# Fitting a helical minibinder to a bacterial ubiquitin-like domain

A tryptophan, the largest of the amino acids, sits on a strand at the site explored here. It belongs to a bacterial ubiquitin-like domain-containing protein, where the site combines several strands with their neighbouring loops. Every structure and outcome below comes from computation, and no binding has been measured.

The target sequence: MTAVDARLPVRVMVTDVWDQVFLTVAPTTTIAELKRHALSEASKRRSVPVADYVVKFKGGQVLDESTTLAALGAVANSPFIVLPARRQPVR

The starting binder, 78 residues long: SYSRIFKFMARLFKNHPDLYGRMLNIVEDFMDASIKELIDFIREIIDGAKKKGKDDDASKIEKLLDFIEEVYEEELNQ

Computed backbone of the complex, before any changes:
């Protein structure tokens, strides 16, 4: 069993705020937690509307935000993107 | 072709280390995705930068997009 006590430095681009956030987090961190931390750091606010944002990893949206960085295969300096959820089509 | 894109980015953003880091994050995130998806996303990024008043950033990102589109068209023609 590999003990993963090393924290993962990750890079999160928060497109709405136009800022890249550098976080060092445990591999057991969930995507929901990562999103919250990144939005909070980028906006300088503790309360952020996390439900309005999605997370992309390796070009794809992470649909199950309870998954962890380890389960996704994230490594040191893995890039993530936090962006507004897509707007509904105008009909 | 990502090698060409990364070399282009290093030259384009030489004097803009913060913008370089932001765009590198995005392009590296899309390495396992299609170039078309990267192009579509960069267009959204350019629009967002303009809305934030980052016109100099947006202009440089447009040059990156032009280059990526050129690479994409070369791949489609093969």
């Amino acid at each position: 069993m590999t003990a993963v006590d090393a924290r993962l430095p990750v890079r999160v681009m928060v497109t709405d705020v136009w800022d890249q956030v550098f976080l060092t987090v445990a591999p057991t961190t969930t995507i929901a937690e990562l999103k919250r931390h990144a939005l909070s750091e980028a906006s300088k606010r503790r309360s952020v509307p996390v439900a309005d944002y999605v997370v992309k990893f390796k070009g794809g949206q992470v649909l199950d935000e309870s998954t962890t960085l380890a389960a996704l295969g994230a490594v040191a300096n893995s890039p993530f993107i936090v962006l507004p959820a897509r707007r509904q089509p105008v009909r | 072709s990502y090698s060409r894109i990364f070399k282009f980015m290093a030259r384009l953003f030489k004097n803009h280390p913060d913008l370089y880091g932001r765009m590198l994050n995005i392009v590296e995130d899309f390495m396992d995705a299609s170039i078309k998806e990267l192009i579509d996303f960069i267009r959204e990024i350019i629009d967002g930068a303009k809305k934030k008043g980052k016109d100099d950033d947006a202009s440089k990102i447009e040059k990156l997009l032009d280059f990526i589109e050129e690479v994409y068209e070369e791949e489609l023609n093969q």

Each variant makes one mutation in the incumbent, the best binder so far, and is compared with it. The starting design cannot be placed on the target with confidence, so at first there are no dependable contacts to read.

## Helix 2 and the target's strands

I26→S ranks lower than the starting design. It trades a branched hydrocarbon in the binder's second helix for a small polar side chain. Neither version settles into a reliable pose, so contacts cannot explain the difference.

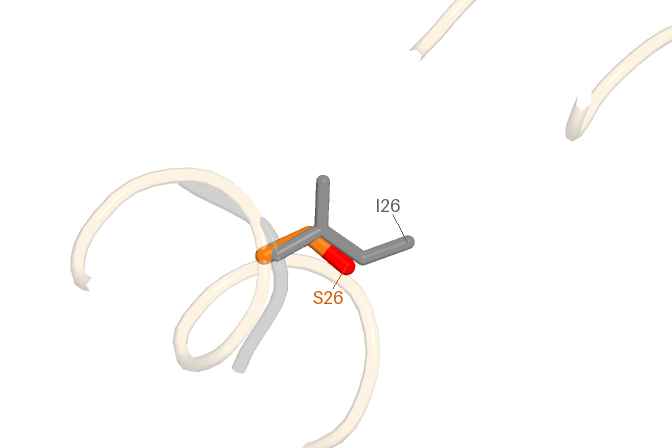
I26→S, with the old binder laid onto the new pose, the old side chain gray and the new one orange; target residues would be blue, but none is near enough to draw. In every panel, a dashed line is a polar contact in that particular model; the description keeps to bonds found in a majority of the models.

N25→W, one position earlier, is inferior by the score. A large aromatic ring offers much more surface to bury than an amide, but the binder's placement remains uncertain, and the starting design stays the incumbent.

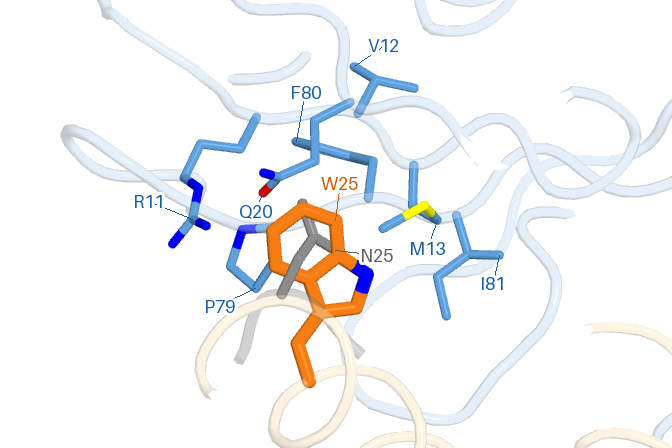
N25→W beside target residues including R11, M13, Q20 and P79.

F30→Y ranks far higher. With one added hydroxyl on helix 2, the binder now takes a defined pose: Y30 forms a hydrogen bond with the target's K56 and rests against its G59 and I81. Tyrosine plausibly suits this spot because its ring can cover nonpolar surface while its tip meets a lysine. The variant becomes the incumbent.

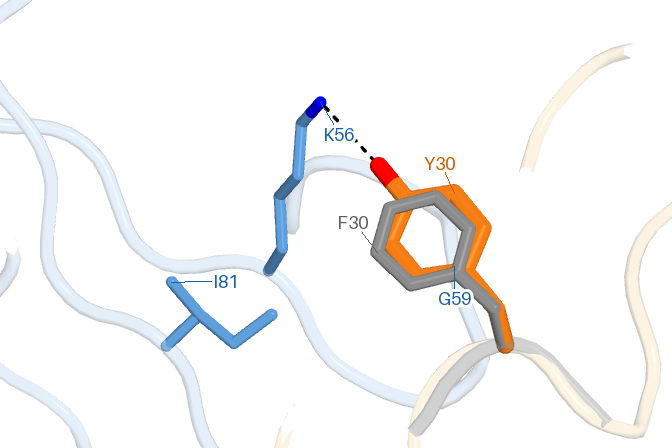
F30→Y with the target's K56, G59 and I81.

I26→Y is predicted to be very harmful. In the incumbent, I26 lies against the target's M13 and I81, two nonpolar strand residues. With tyrosine there, the model no longer finds a dependable pose. A long, rigid ring probably does not fit the space that isoleucine fills.

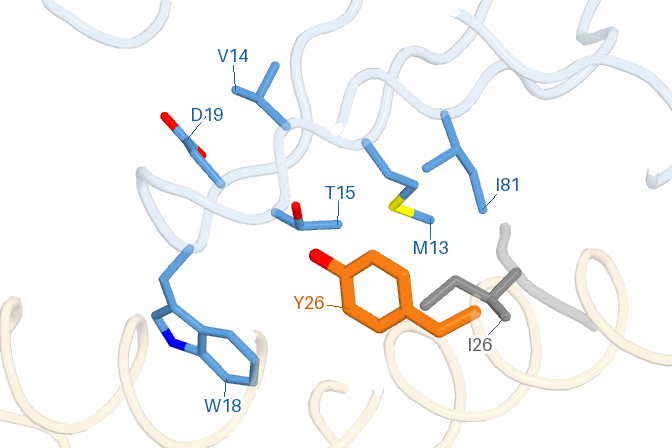
I26→Y among target residues including M13, W18 and I81.

## Around the target's K56–G59 segment

D29→Q is far inferior by the score. The binder's D29, also on helix 2, touches the target's F57, P79 and I81 and hydrogen-bonds to the backbone of K58 and G59, while its own backbone bonds to G59. Glutamine reaches the backbone of K58 and P79 and lies against P79, F80 and I81, but gives up F57 and G59.

The losses spread. The binder's I26 leaves the target's M13, Y30 leaves I81, and D32 loses its salt bridge with K58. The extra carbon in the side chain may be pushing the helix out of position.

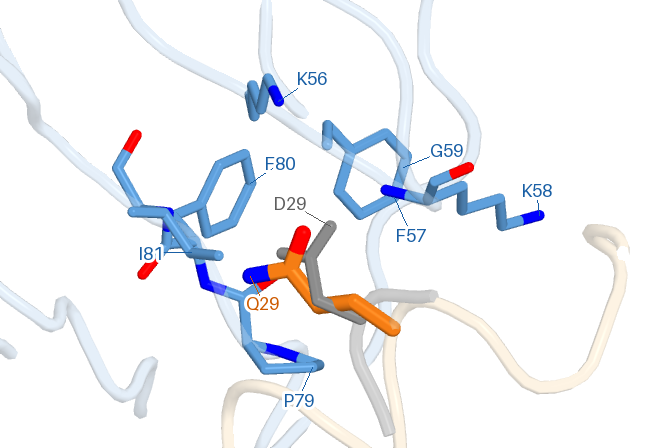
D29→Q with the target's K56–G59 segment and P79–I81 strand.

D29→K also ranks far lower. The aspartate's network gives way to a binder with no clear placement. Lysine is much longer and puts a positive charge near the target's K56 and K58, and either feature could be responsible.

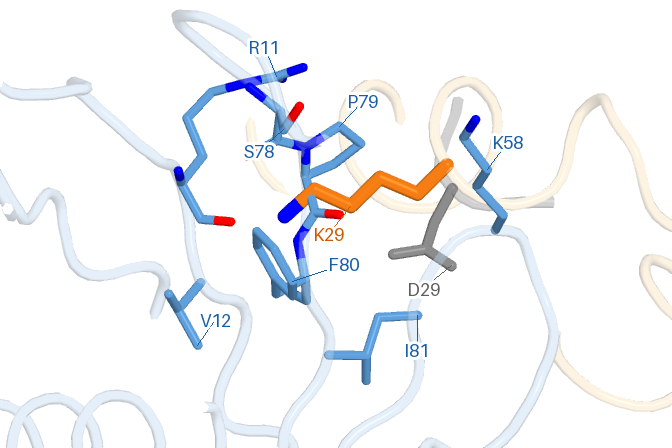
D29→K, laid onto the earlier design's pose, near target residues including R11, K58, P79 and I81.

## Along the strands and out to helix 3

N25→I is predicted to be very helpful. The asparagine hydrogen-bonds to the target's Q20 and the backbone of R11, and touches M13 and P79. Isoleucine gives up both bonds and instead nestles against R11, V12, M13 and P79. The binder's R22 also gains contact with the target's Q20, and Y30 with K56.

The likely lesson is that this patch rewards a compact nonpolar side chain more than polar bonds, which water can supply just as well. The earlier tryptophan is nonpolar too, but it is far bulkier and was tried before the binder had a pose. I25 joins Y30 in the new incumbent.

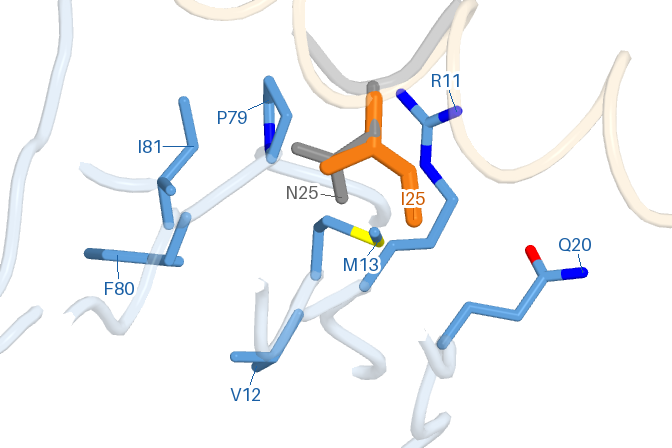
N25→I with the target's R11–M13 strand, Q20 and P79.

E44→R, on the binder's third helix, ranks far lower. Glutamate forms a salt bridge with R86 in the target's arginine-rich tail, whereas arginine only grazes P84. Reversing the charge removes an attraction and probably adds repulsion.

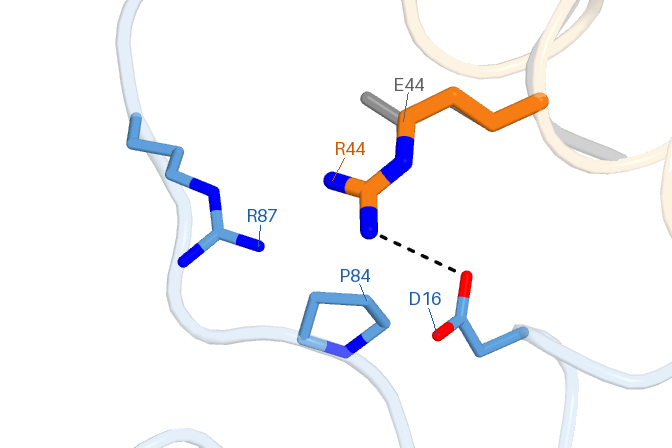
E44→R, with the old binder laid onto the new pose, near the target's D16, P84 and R87.

Back on helix 2, D29→E is strongly inferior by the score. Glutamate keeps the charge and most of the aspartate's contacts, adding packing against the target's K56 and K58 and a hydrogen bond to the backbone of F57. The binder's L19 even gains contact with the target's W18.

However, the backbone-to-backbone bond with the target's K58 goes, as do the binder's D32 salt bridge to K58 and its I25 contact with V12. These changes hardly account for so large a drop, but as with glutamine, an extra carbon seems to disturb the neighbours.

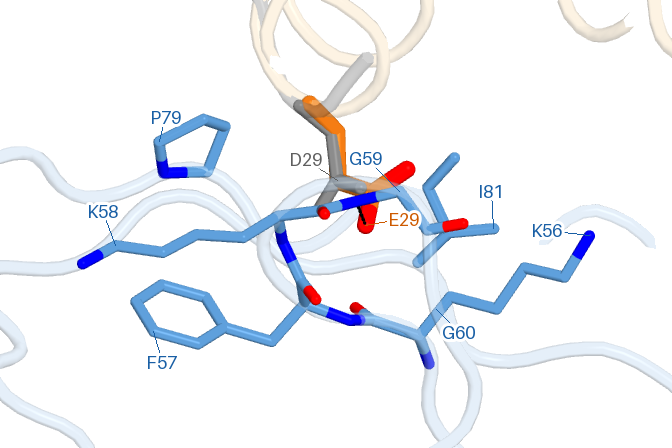
D29→E with the target's K56–G60 segment, P79 and I81.

E44→N is predicted to be very harmful. The shorter, neutral side chain loses the salt bridge to the target's R86 and finds no lasting partner. Farther away, the binder's R22 loses its bonds to the target's D19 and W18 backbone, and D29 loses its backbone pairing with K58, although L19 picks up W18. Since both a neutral and a positive replacement fare badly, the negative charge probably matters.

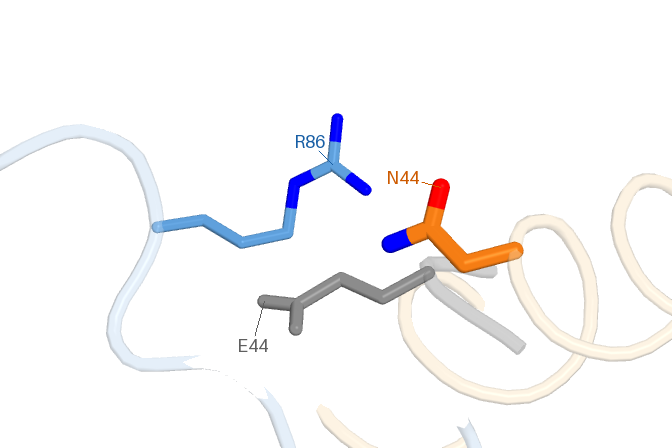
E44→N and the target's R86.

## The surface around the target's I81

Y30→F, which restores the original residue, ranks far lower. Phenylalanine still touches the target's K56 but cannot hydrogen-bond to it, and the contacts with G59 and I81 disappear. The binder's D29 takes up a salt bridge with K56 while losing F57, P79 and its backbone pairing with K58. The hydroxyl has now mattered in two backgrounds, and it appears to hold both its own ring and the adjacent residue in place.

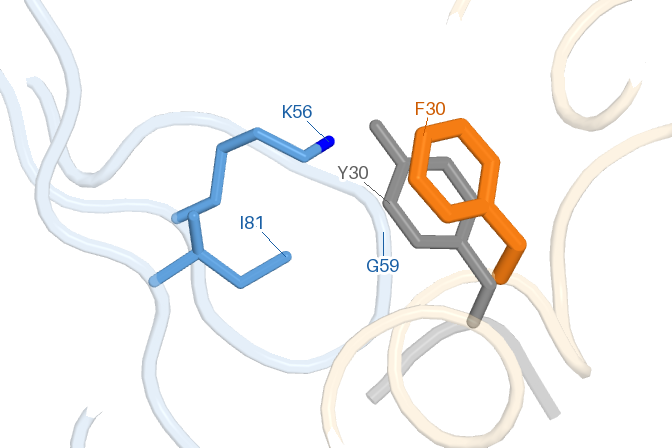
Y30→F with the target's K56, G59 and I81.

F41→H is far inferior by the score. From helix 3, the phenylalanine covers the target's I81 and L83. Histidine only brushes those two and K56, and the binder's Y30 stops packing against K56. A smaller, more polar ring is probably a poor cover for two aliphatic side chains.

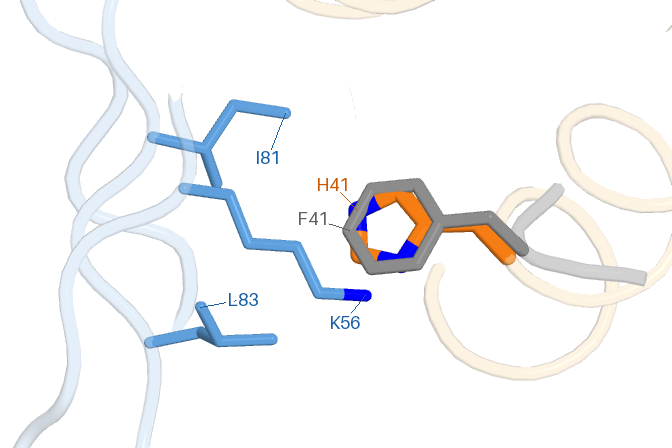
F41→H with the target's K56, I81 and L83.

A33→S, in the loop after helix 2, ranks lower. Alanine and serine both make only glancing contact with the target's K58 and G59, but in the variant the binder's D32 no longer packs against K58. The hydroxyl gains no partner on the target and may slightly reshape the loop.

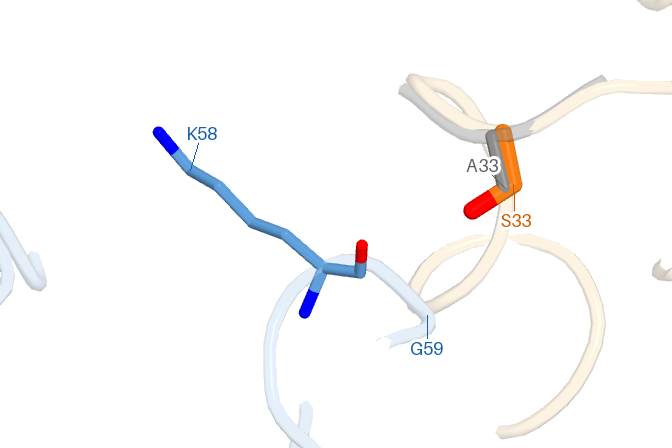
A33→S beside the target's K58 and G59.

## The target's W18 and its loop neighbours

D57→Q, on the binder's fourth helix, is predicted to be harmless, ranking about level with the incumbent. Both side chains hydrogen-bond to the target's W18. The tryptophan's ring NH can donate to either a carboxylate or an amide, which may be why charge and length matter little here. With nothing gained, D57 stays.

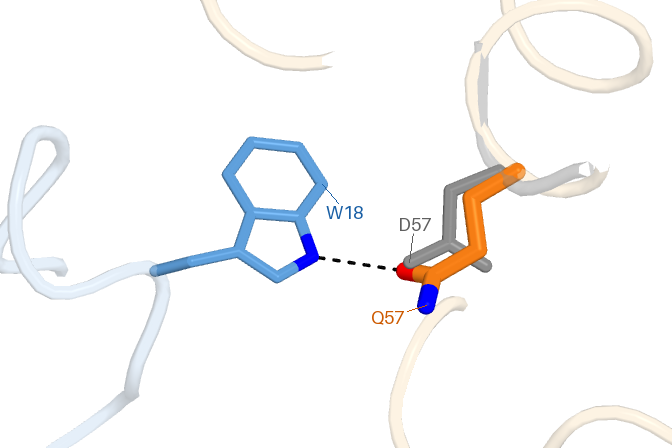
D57→Q and the target's W18.

D29→I, on helix 2, is predicted to be very harmful. The aspartate's contacts with the target's F57–G59 loop, P79 and I81 vanish along with any trustworthy pose. Isoleucine branches close to the backbone and has no polar atoms in its side chain, so it would probably crowd the loop while leaving its backbone groups unsatisfied.

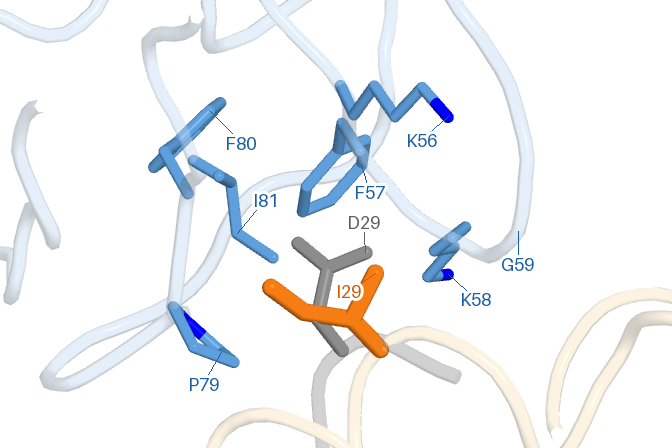
D29→I with the target's K56–G59 segment and P79–I81 strand.

I45→N, on helix 3, ranks far lower. Isoleucine sits against the target's T15 and W18, while asparagine hardly reaches either. The binder's I25 also loses the target's V12, and Y30 loses its packing on K56. The broad tryptophan ring seems to need a nonpolar partner here, and removing it may loosen the wider interface.

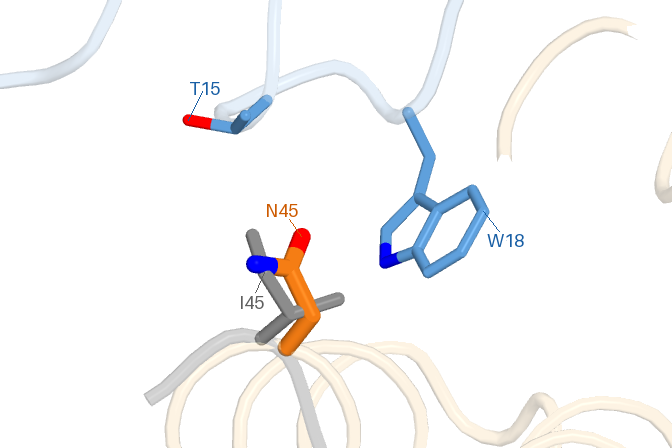
I45→N with the target's T15 and W18.

## The backbone of the target's F57–G59 loop

D29→S is inferior by the score, though less severely than the longer or branched replacements. Serine preserves the backbone-to-backbone bonds with the target's K58 and G59 and still touches I81. It loses the side-chain hydrogen bonds and the contacts with F57 and P79, and the binder's D32 loses its salt bridge to K58. Serine apparently fits the space but is too short to do the aspartate's work.

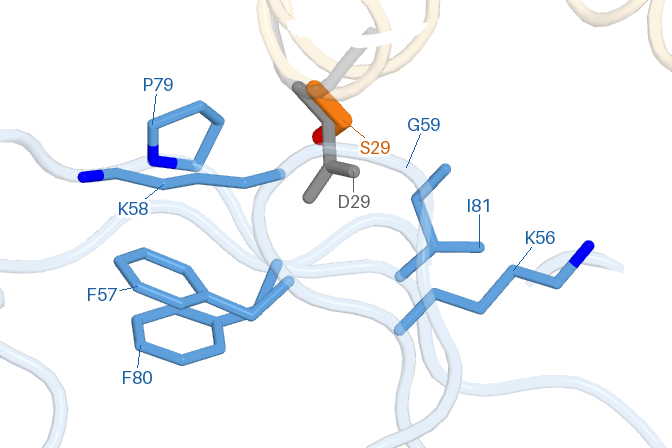
D29→S with the target's K56–G59 segment and P79–I81 strand.

D29→N ranks higher. Asparagine keeps the packing against the target's F57, P79 and I81 and the hydrogen bonds to the backbone of K58 and G59, then adds bonds to the backbone of K56 and P79. The backbone-to-backbone bond with G59 survives, although the one with K58 goes, as does the binder's Y30 packing on K56.

Asparagine is nearly the same shape as aspartate, but its amide can donate hydrogen bonds as well as accept them. That probably lets it satisfy backbone carbonyls that a carboxylate cannot. Glutamine has the same amide yet ranks far lower, which suggests the group must also sit at the right distance. N29 is carried forward.

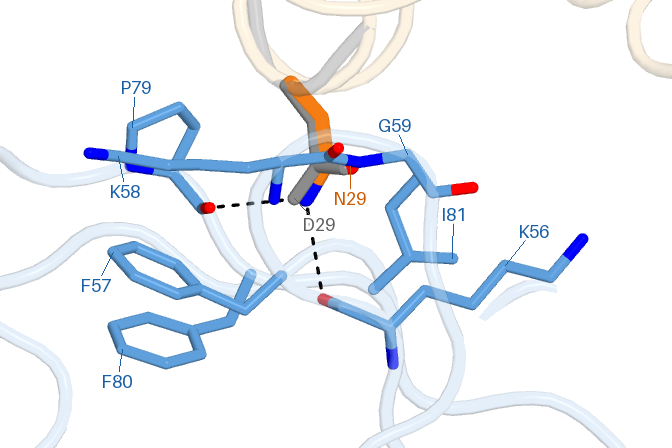
D29→N with the target's K56–G59 segment and P79–I81 strand.

## What this target wants

The best design carries N25→I + D29→N + F30→Y. It ranks far higher than the start, and its interface is predicted with confidence.

Its sequence: SYSRIFKFMARLFKNHPDLYGRMLIIVENYMDASIKELIDFIREIIDGAKKKGKDDDASKIEKLLDFIEEVYEEELNQ

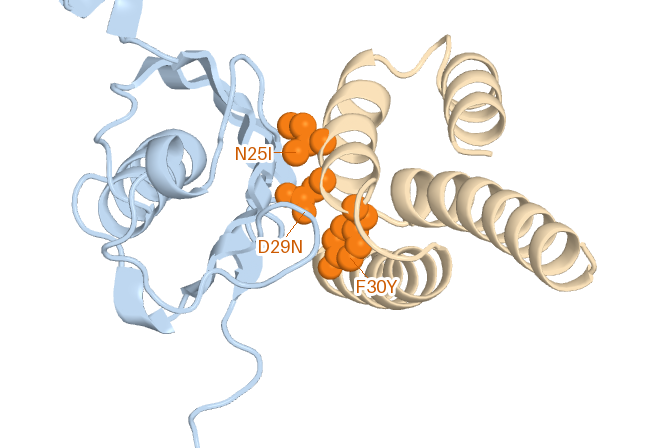
The whole final complex, with the target pale blue, the binder pale orange and the side chains that differ from the start as orange spheres.

The predictions favor an interface built around helix 2. Binder position 29 does best with a short amide that bonds to the target's backbone at K56, K58, G59 and P79. Position 30 calls for tyrosine, with its hydroxyl on the target's K56 and its ring on G59 and I81. Isoleucine suits positions 25 and 26, which together cover the target's R11–M13 strand and P79. Around this core, the binder's R22, E28 and D32 form modelled salt bridges with the target's D19, R11 and K58, respectively, though none of the three was mutated.

On helix 3, the predictions favor phenylalanine at 41 over the target's I81 and L83, and isoleucine at 45 against T15 and W18. The binder's A49, K54, D57 and I61 also surround that tryptophan, and position 57 accepts either aspartate or glutamine. Glutamate is preferred at 44, although its salt bridge to the target's R86 is not among the final model's contacts.

The changes the predictions disfavor are longer, branched or undersized side chains at binder position 29, losing the hydroxyl at 30, tyrosine or serine at 26, polar replacements at 41 and 45, serine at 33, and removing or reversing the charge at 44.